# Nanobody design against a Methanobacterium MTH865-like family protein

The target, an MTH865-like family protein from Methanobacterium: MGIDEELHDRIVNALKGADFPINNYNKLMESFPHGRGGVCRAPGFEITVEDAITSLVEEDFPFNNAEDVAHVVIKRIRRGGIM

The starting nanobody, numbered sequentially along its chain: EVQLVESGGGLVQPGGSLRLSCAASGRTSSISAMAWFRQAPGQEREFVAGITFPIRVKLYADSVRGRFTNSRDNSKNTLYLQMNSLRAEDTAVYYCAATTRRIDPFDIGEEDFDYWGQGTLVTVSS

A model of the two together, with the target as the first chain:
Amino acid sequence: MGIDEELHDRIVNALKGADFPINNYNKLMESFPHGRGGVCRAPGFEITVEDAITSLVEEDFPFNNAEDVAHVVIKRIRRGGIM
Amino acid sequence: EVQLVESGGGLVQPGGSLRLSCAASGRTSSISAMAWFRQAPGQEREFVAGITFPIRVKLYADSVRGRFTNSRDNSKNTLYLQMNSLRAEDTAVYYCAATTRRIDPFDIGEEDFDYWGQGTLVTVSS
Repeated sequence: MGIDEELHDRIVNALKGADFPINNYNKLMESFPHGRGGVCRAPGFEITVEDAITSLVEEDFPFNNAEDVAHVVIKRIRRGGIM
Repeated sequence: EVQLVESGGGLVQPGGSLRLSCAASGRTSSISAMAWFRQAPGQEREFVAGITFPIRVKLYADSVRGRFTNSRDNSKNTLYLQMNSLRAEDTAVYYCAATTRRIDPFDIGEEDFDYWGQGTLVTVSS
């Protein structure tokens, strides 16, 4: 399993109890178990929730499920590292 | 141009700790990633730990995960590697590296890095 697939699964699990749809940055940040101060981890890979959410743009919202959040966050992380 | 100077290497016993520093100078605002690599005698240079910018992803090789931690001071020009629970196999010359090219944080390697320090020796021996 690649690091991106592992991170995807960790984000989905972190948000499994969240109240969807999620319409804005603040609601998304608060939906993570430790809020703004939390860390998204996969083996050998860390990003703070704040950094991950800050990479999103208004056009990414709303999110209707945790899988969509994970997909877009990973896409933005790649764009920040590639672009 | 970017210049990198490592420090903090030394002799330490197994189970001990060491903190390496990498001071960056020059065009540091263009740095998109910094990393630590290491090379033991007779081995290929291997990735140890890294961090990207401006989205700060922290990356660790499996061999050091849970024992080593990257961090950065407020100046953003110095990268630290805190090495805990050191083992004999951690003995190596540790190199700081930096790049100004865009990189894929999910697929980071030696070839992504254009700027290298001269290295600092870490010896873990009983």

All structures and binding effects described here are predicted by computation, and none is measured in a laboratory.

## Around target I77 and F45

The binder's P105, in CDR3, rests against target I77. What does P105R do?

The swap is predicted to be severely damaging, and the variant has no reliable docking arrangement. A long, flexible, charged side chain is probably a poor substitute for a compact ring that restrains the loop.

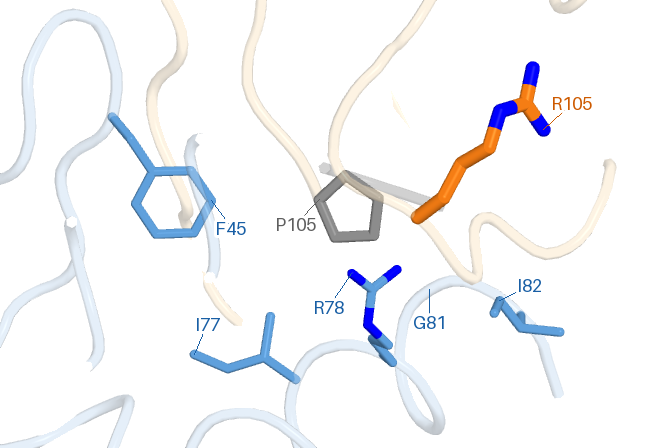
P105R, laid onto the earlier design's pose near target F45, I77 and R78, with the old side chain gray, the new one orange and target residues blue. Throughout, dashed lines are the polar contacts of just the one model drawn; the text goes by what most predictions agree on, which may be fewer bonds.

In CDR2, the binder's L59 lies against target F45. How does the smaller side chain of L59V fare?

It is predicted to be tolerated, with no clear gain, so leucine stays. Valine still touches F45, while binder I55 adds contacts with target D51 and T54, and binder K58 with target E46. Either aliphatic side chain seems able to cover the aromatic ring.

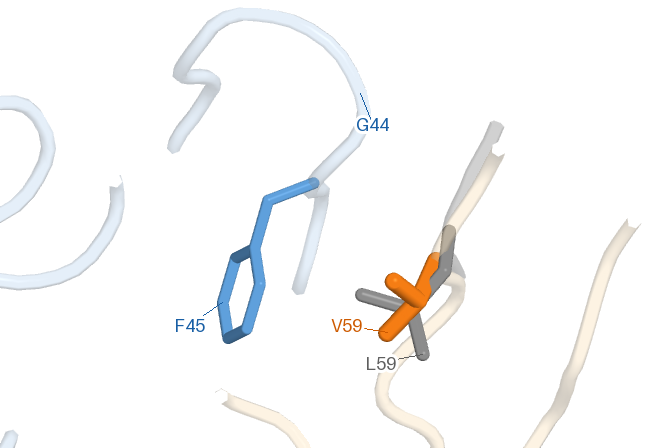
L59V beside target G44 and F45.

What if the same leucine on target F45 becomes polar, through L59S?

The modelled interaction gets weaker, and the binder's placement becomes uncertain. Serine likely offers too little nonpolar surface for F45.

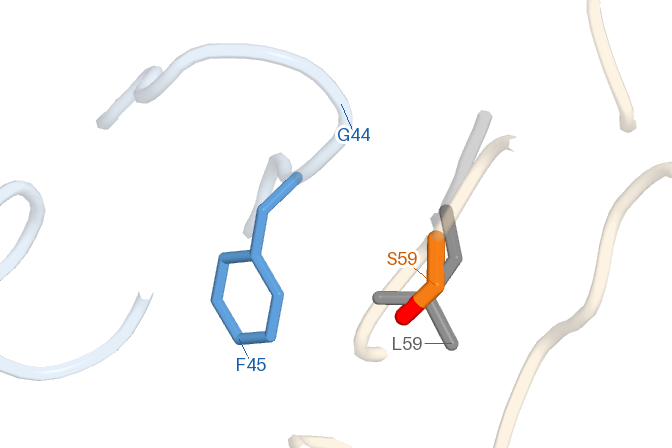
L59S beside target G44 and F45.

## Along the target's C-terminal stretch

The binder's R102, in CDR3, touches target M83. What comes of R102Y?

This swap is predicted to be advantageous, and the variant becomes the best design so far. Tyrosine gives up M83 and hydrogen-bonds to the backbone of target R78; elsewhere, binder R56 loses its packing against target D51 but keeps their salt bridge. The new hydrogen bond may help, as may removing a positive charge near target R78 and R79.

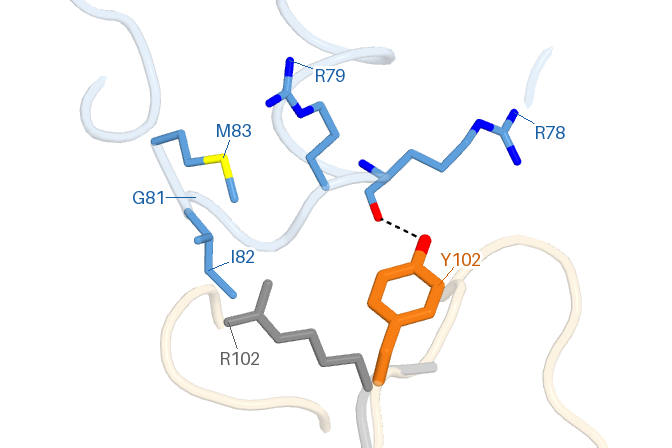
R102Y near target R78, R79 and M83.

In that design, the binder's CDR2 residue I55 contacts target S55 and G80. What happens when I55G removes the side chain?

The modelled interaction gets much weaker, with no dependable pose. Glycine probably leaves a gap at the interface and may also loosen the loop.

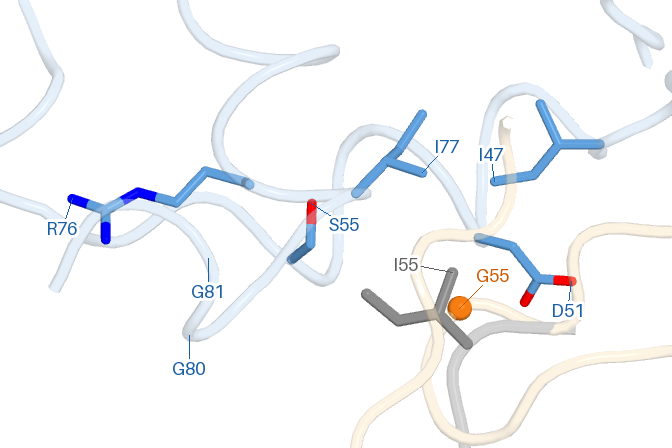
I55G near target S55, I77 and G80.

The binder's Y102 hydrogen-bonds to the backbone of target R78. How does the larger ring of Y102W compare?

The swap is predicted to be damaging, so tyrosine stays. Yet tryptophan keeps the hydrogen bond and also leans on R78, while binder I55 and R56 pack against target I77 and D51, respectively. These contacts do not explain the loss, and they show that touching more of the target need not improve a design.

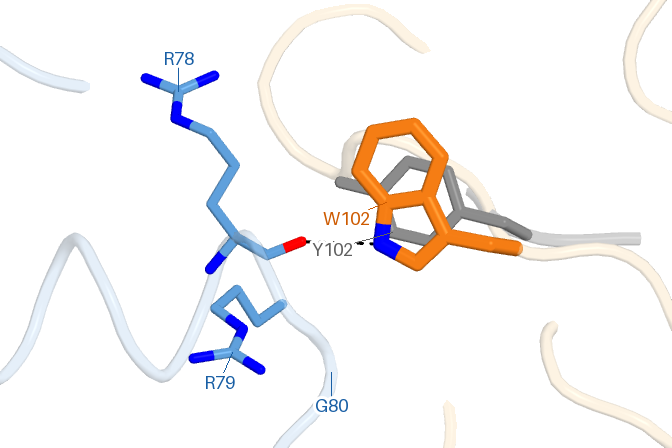
Y102W near target R78, R79 and G80.

Binder I55 still sits against target S55 and G80. What is the effect of I55L, which changes shape without changing size?

The modelled interaction gets stronger, and L55 joins Y102 in the best design so far. Leucine retains both contacts and also reaches target I47, D51, I77 and G81. Branching farther from the backbone probably lets it fill this partly hydrophobic patch better than isoleucine, whereas glycine cannot fill it at all.

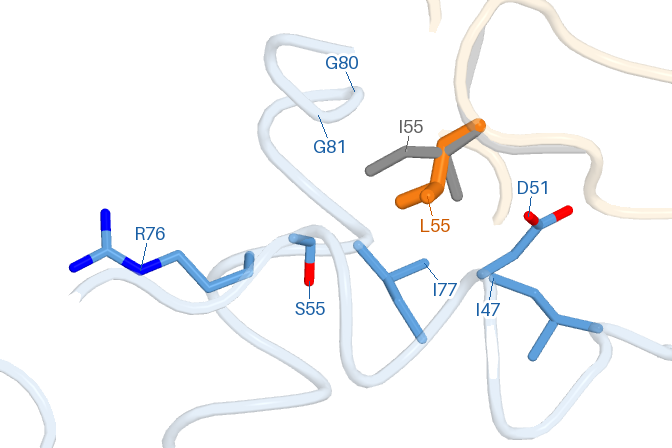
I55L among target I47, D51, S55, I77, G80 and G81.

Nearby in CDR2, the binder's F53 has no lasting contact with the target. Does F53I make a difference?

The modelled interaction stays about the same, and phenylalanine is kept. Isoleucine only grazes target G80, which suggests that this position lies at the margin of the interface.

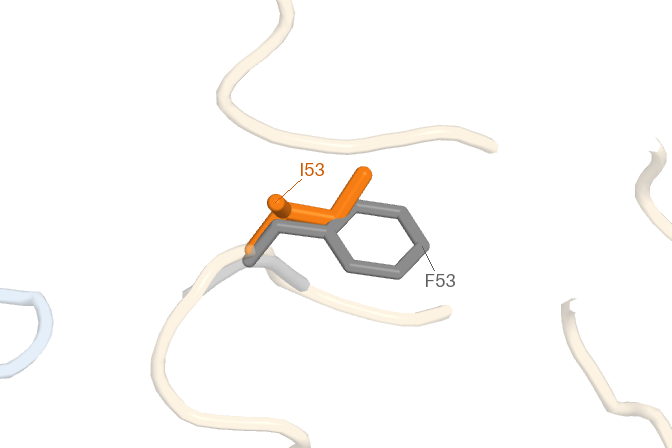
F53I, with no target residue close enough to be drawn.

## The nonpolar surface around target F45 and I77

The binder's P105 now contacts both target I77 and R78. How does P105G change things?

It is predicted to be highly damaging. Glycine forms a backbone-to-backbone hydrogen bond with I77, and binder R56, V57 and K58 pick up packing against target D51, I77 and E46, respectively. However, the proline's packing disappears, as does the hydrogen bond from binder Y102 to target R78. The ring probably supplies both a close fit and a loop shape that the new contacts cannot replace.

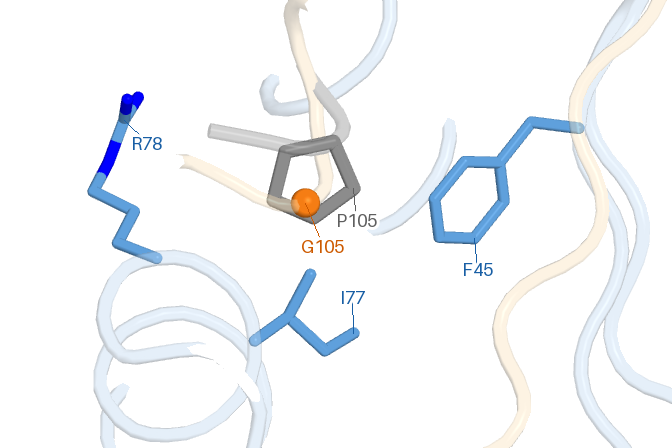
P105G near target F45, I77 and R78.

Next in CDR3, the binder's F106 nestles among target I3, D4, L7, F45, I74, I77 and R78. What does a different aromatic ring do here, with F106H?

The modelled interaction gets far weaker, and no trustworthy complex emerges. Histidine is smaller and more polar, so it likely suits this largely hydrophobic pocket poorly.

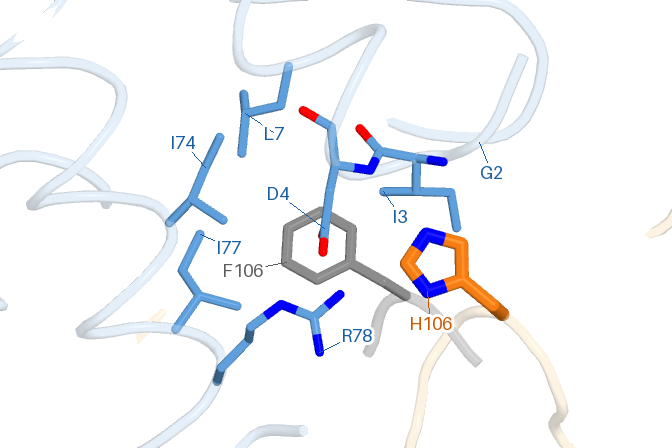
F106H among target I3, D4, L7, I74, I77 and R78.

Back in CDR2, binder L59 covers target F45. What follows from putting a large aromatic there with L59W?

Tryptophan is predicted to be very damaging, leaving the binding geometry unresolved. It may simply be too bulky. Together with the valine and serine variants, this suggests that the site prefers a nonpolar side chain of moderate size.

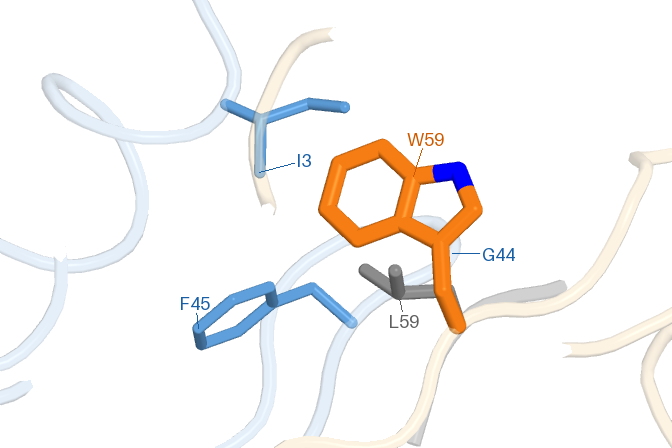
L59W near target I3, G44 and F45.

Binder F106 occupies the pocket lined by target I3, L7, F45, I74 and I77. How does F106I, nonpolar but without a ring, fare?

The modelled interaction again gets much weaker, and the variant cannot be placed with confidence. Hydrophobicity alone appears insufficient, perhaps because isoleucine is too short to fill the pocket.

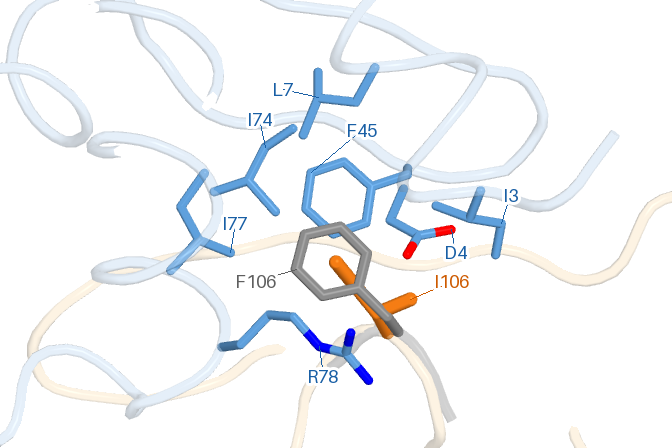
F106I among target I3, L7, F45, I74 and I77.

Leucine branches differently from isoleucine. What does F106L do in the same target pocket?

This too is predicted to be severely damaging, with no settled pose. Taken together, the histidine, isoleucine and leucine variants suggest that the pocket needs phenylalanine's combination of size, flatness and nonpolar character.

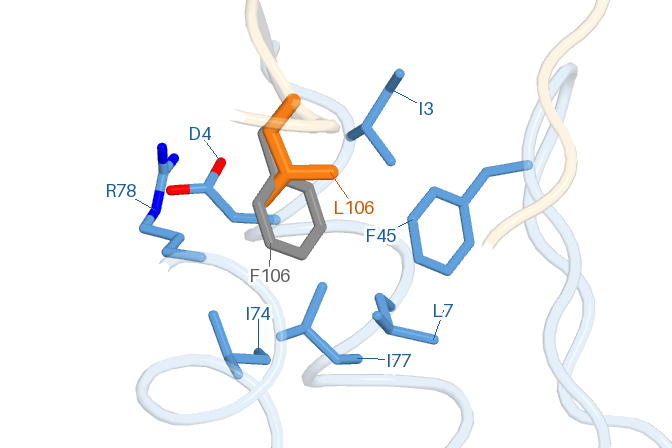
F106L among target I3, L7, F45, I74 and I77.

For binder P105, against target I77 and R78, what is the result of the flexible, nonpolar side chain of P105M?

The modelled interaction gets far weaker, and where the binder sits is unclear. Since arginine, glycine and methionine differ so much and all fare badly, proline's ring and its constraint on the backbone are probably what count.

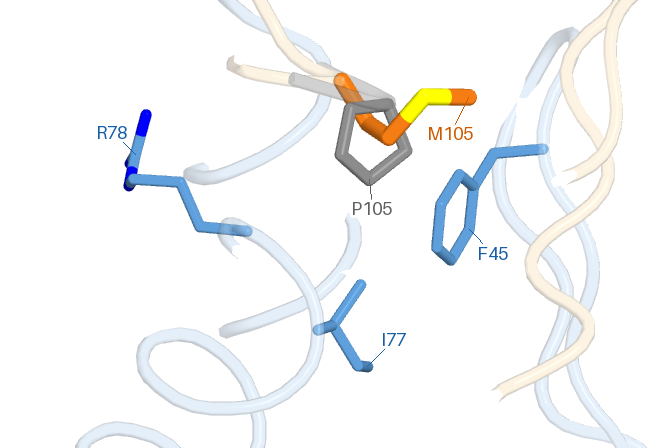
P105M near target F45, I77 and R78.

## Target D51 and the periphery

The binder's R56, in CDR2, forms a salt bridge with target D51. What happens when R56N removes the charge?

The swap is predicted to be advantageous and is carried forward with L55 and Y102 as the best design so far. Asparagine hydrogen-bonds to D51, while binder L55 loses its contact with that residue. A short polar side chain may engage the aspartate with less loss of flexibility than arginine, though the contacts alone do not establish why it does better.

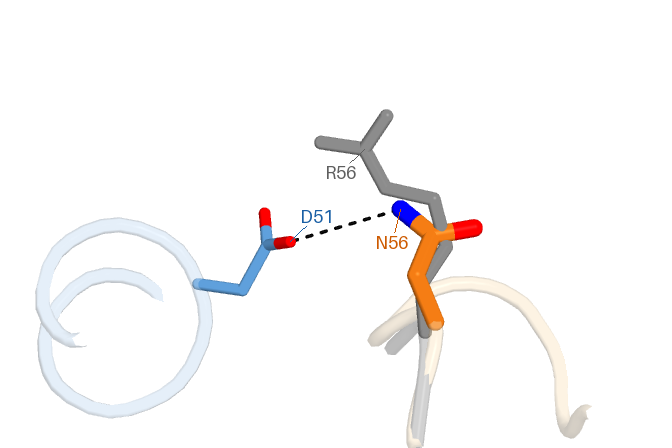
R56N beside target D51.

The binder's G109, in CDR3, makes no persistent contact with the target. What does G109S do?

It is predicted to be tolerated without a clear benefit, so glycine stays. Serine also has no lasting target contact, which probably explains the lack of change.

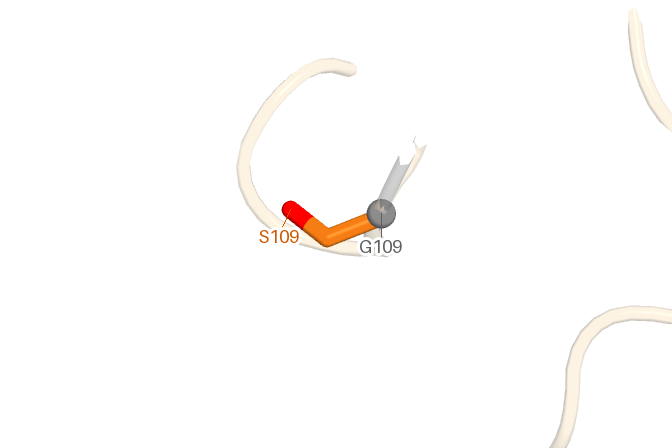
G109S, with no target residue close enough to be drawn.

## The resulting design and the target's preferences

The best design overall carries I55L+R56N+R102Y. Its modelled interaction is much stronger than that of the starting nanobody, and its interface is predicted with confidence.

Its sequence: EVQLVESGGGLVQPGGSLRLSCAASGRTSSISAMAWFRQAPGQEREFVAGITFPLNVKLYADSVRGRFTNSRDNSKNTLYLQMNSLRAEDTAVYYCAATTRYIDPFDIGEEDFDYWGQGTLVTVSS

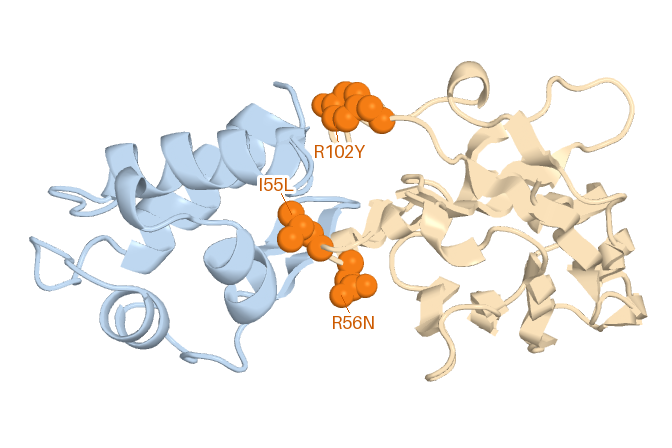
The whole final complex, with the target pale blue, the binder pale orange and the side chains that differ from the start as orange spheres.

In CDR3, the predictions favor phenylalanine at binder position 106, filling the pocket around target I3, L7, F45, I74 and I77, and proline at 105, against target I77 and R78. At 102 they prefer tyrosine to arginine or tryptophan; in the final model it hydrogen-bonds to the backbone of target R78 and rests on R79.

In CDR2, they favor leucine at binder position 55, against target I47, S55, I77 and G80, and asparagine at 56, hydrogen-bonded to target D51. Position 59 suits a moderate aliphatic side chain, leucine or valine, on target F45.

Other modelled contacts are never tested by a swap. Binder D104 forms a salt bridge with target R78, and binder V57 touches target F45 and I47. Binder K58 and Y60 make backbone hydrogen bonds with target E46 and G44, respectively, and binder R65 lies against target P43 and G44.

The predictions argue against replacing binder P105 or F106, removing the side chain at 55, or putting a small polar or very bulky residue at 59. The swaps tried at binder positions 53 and 109, which have little or no target contact, bring no clear predicted gain.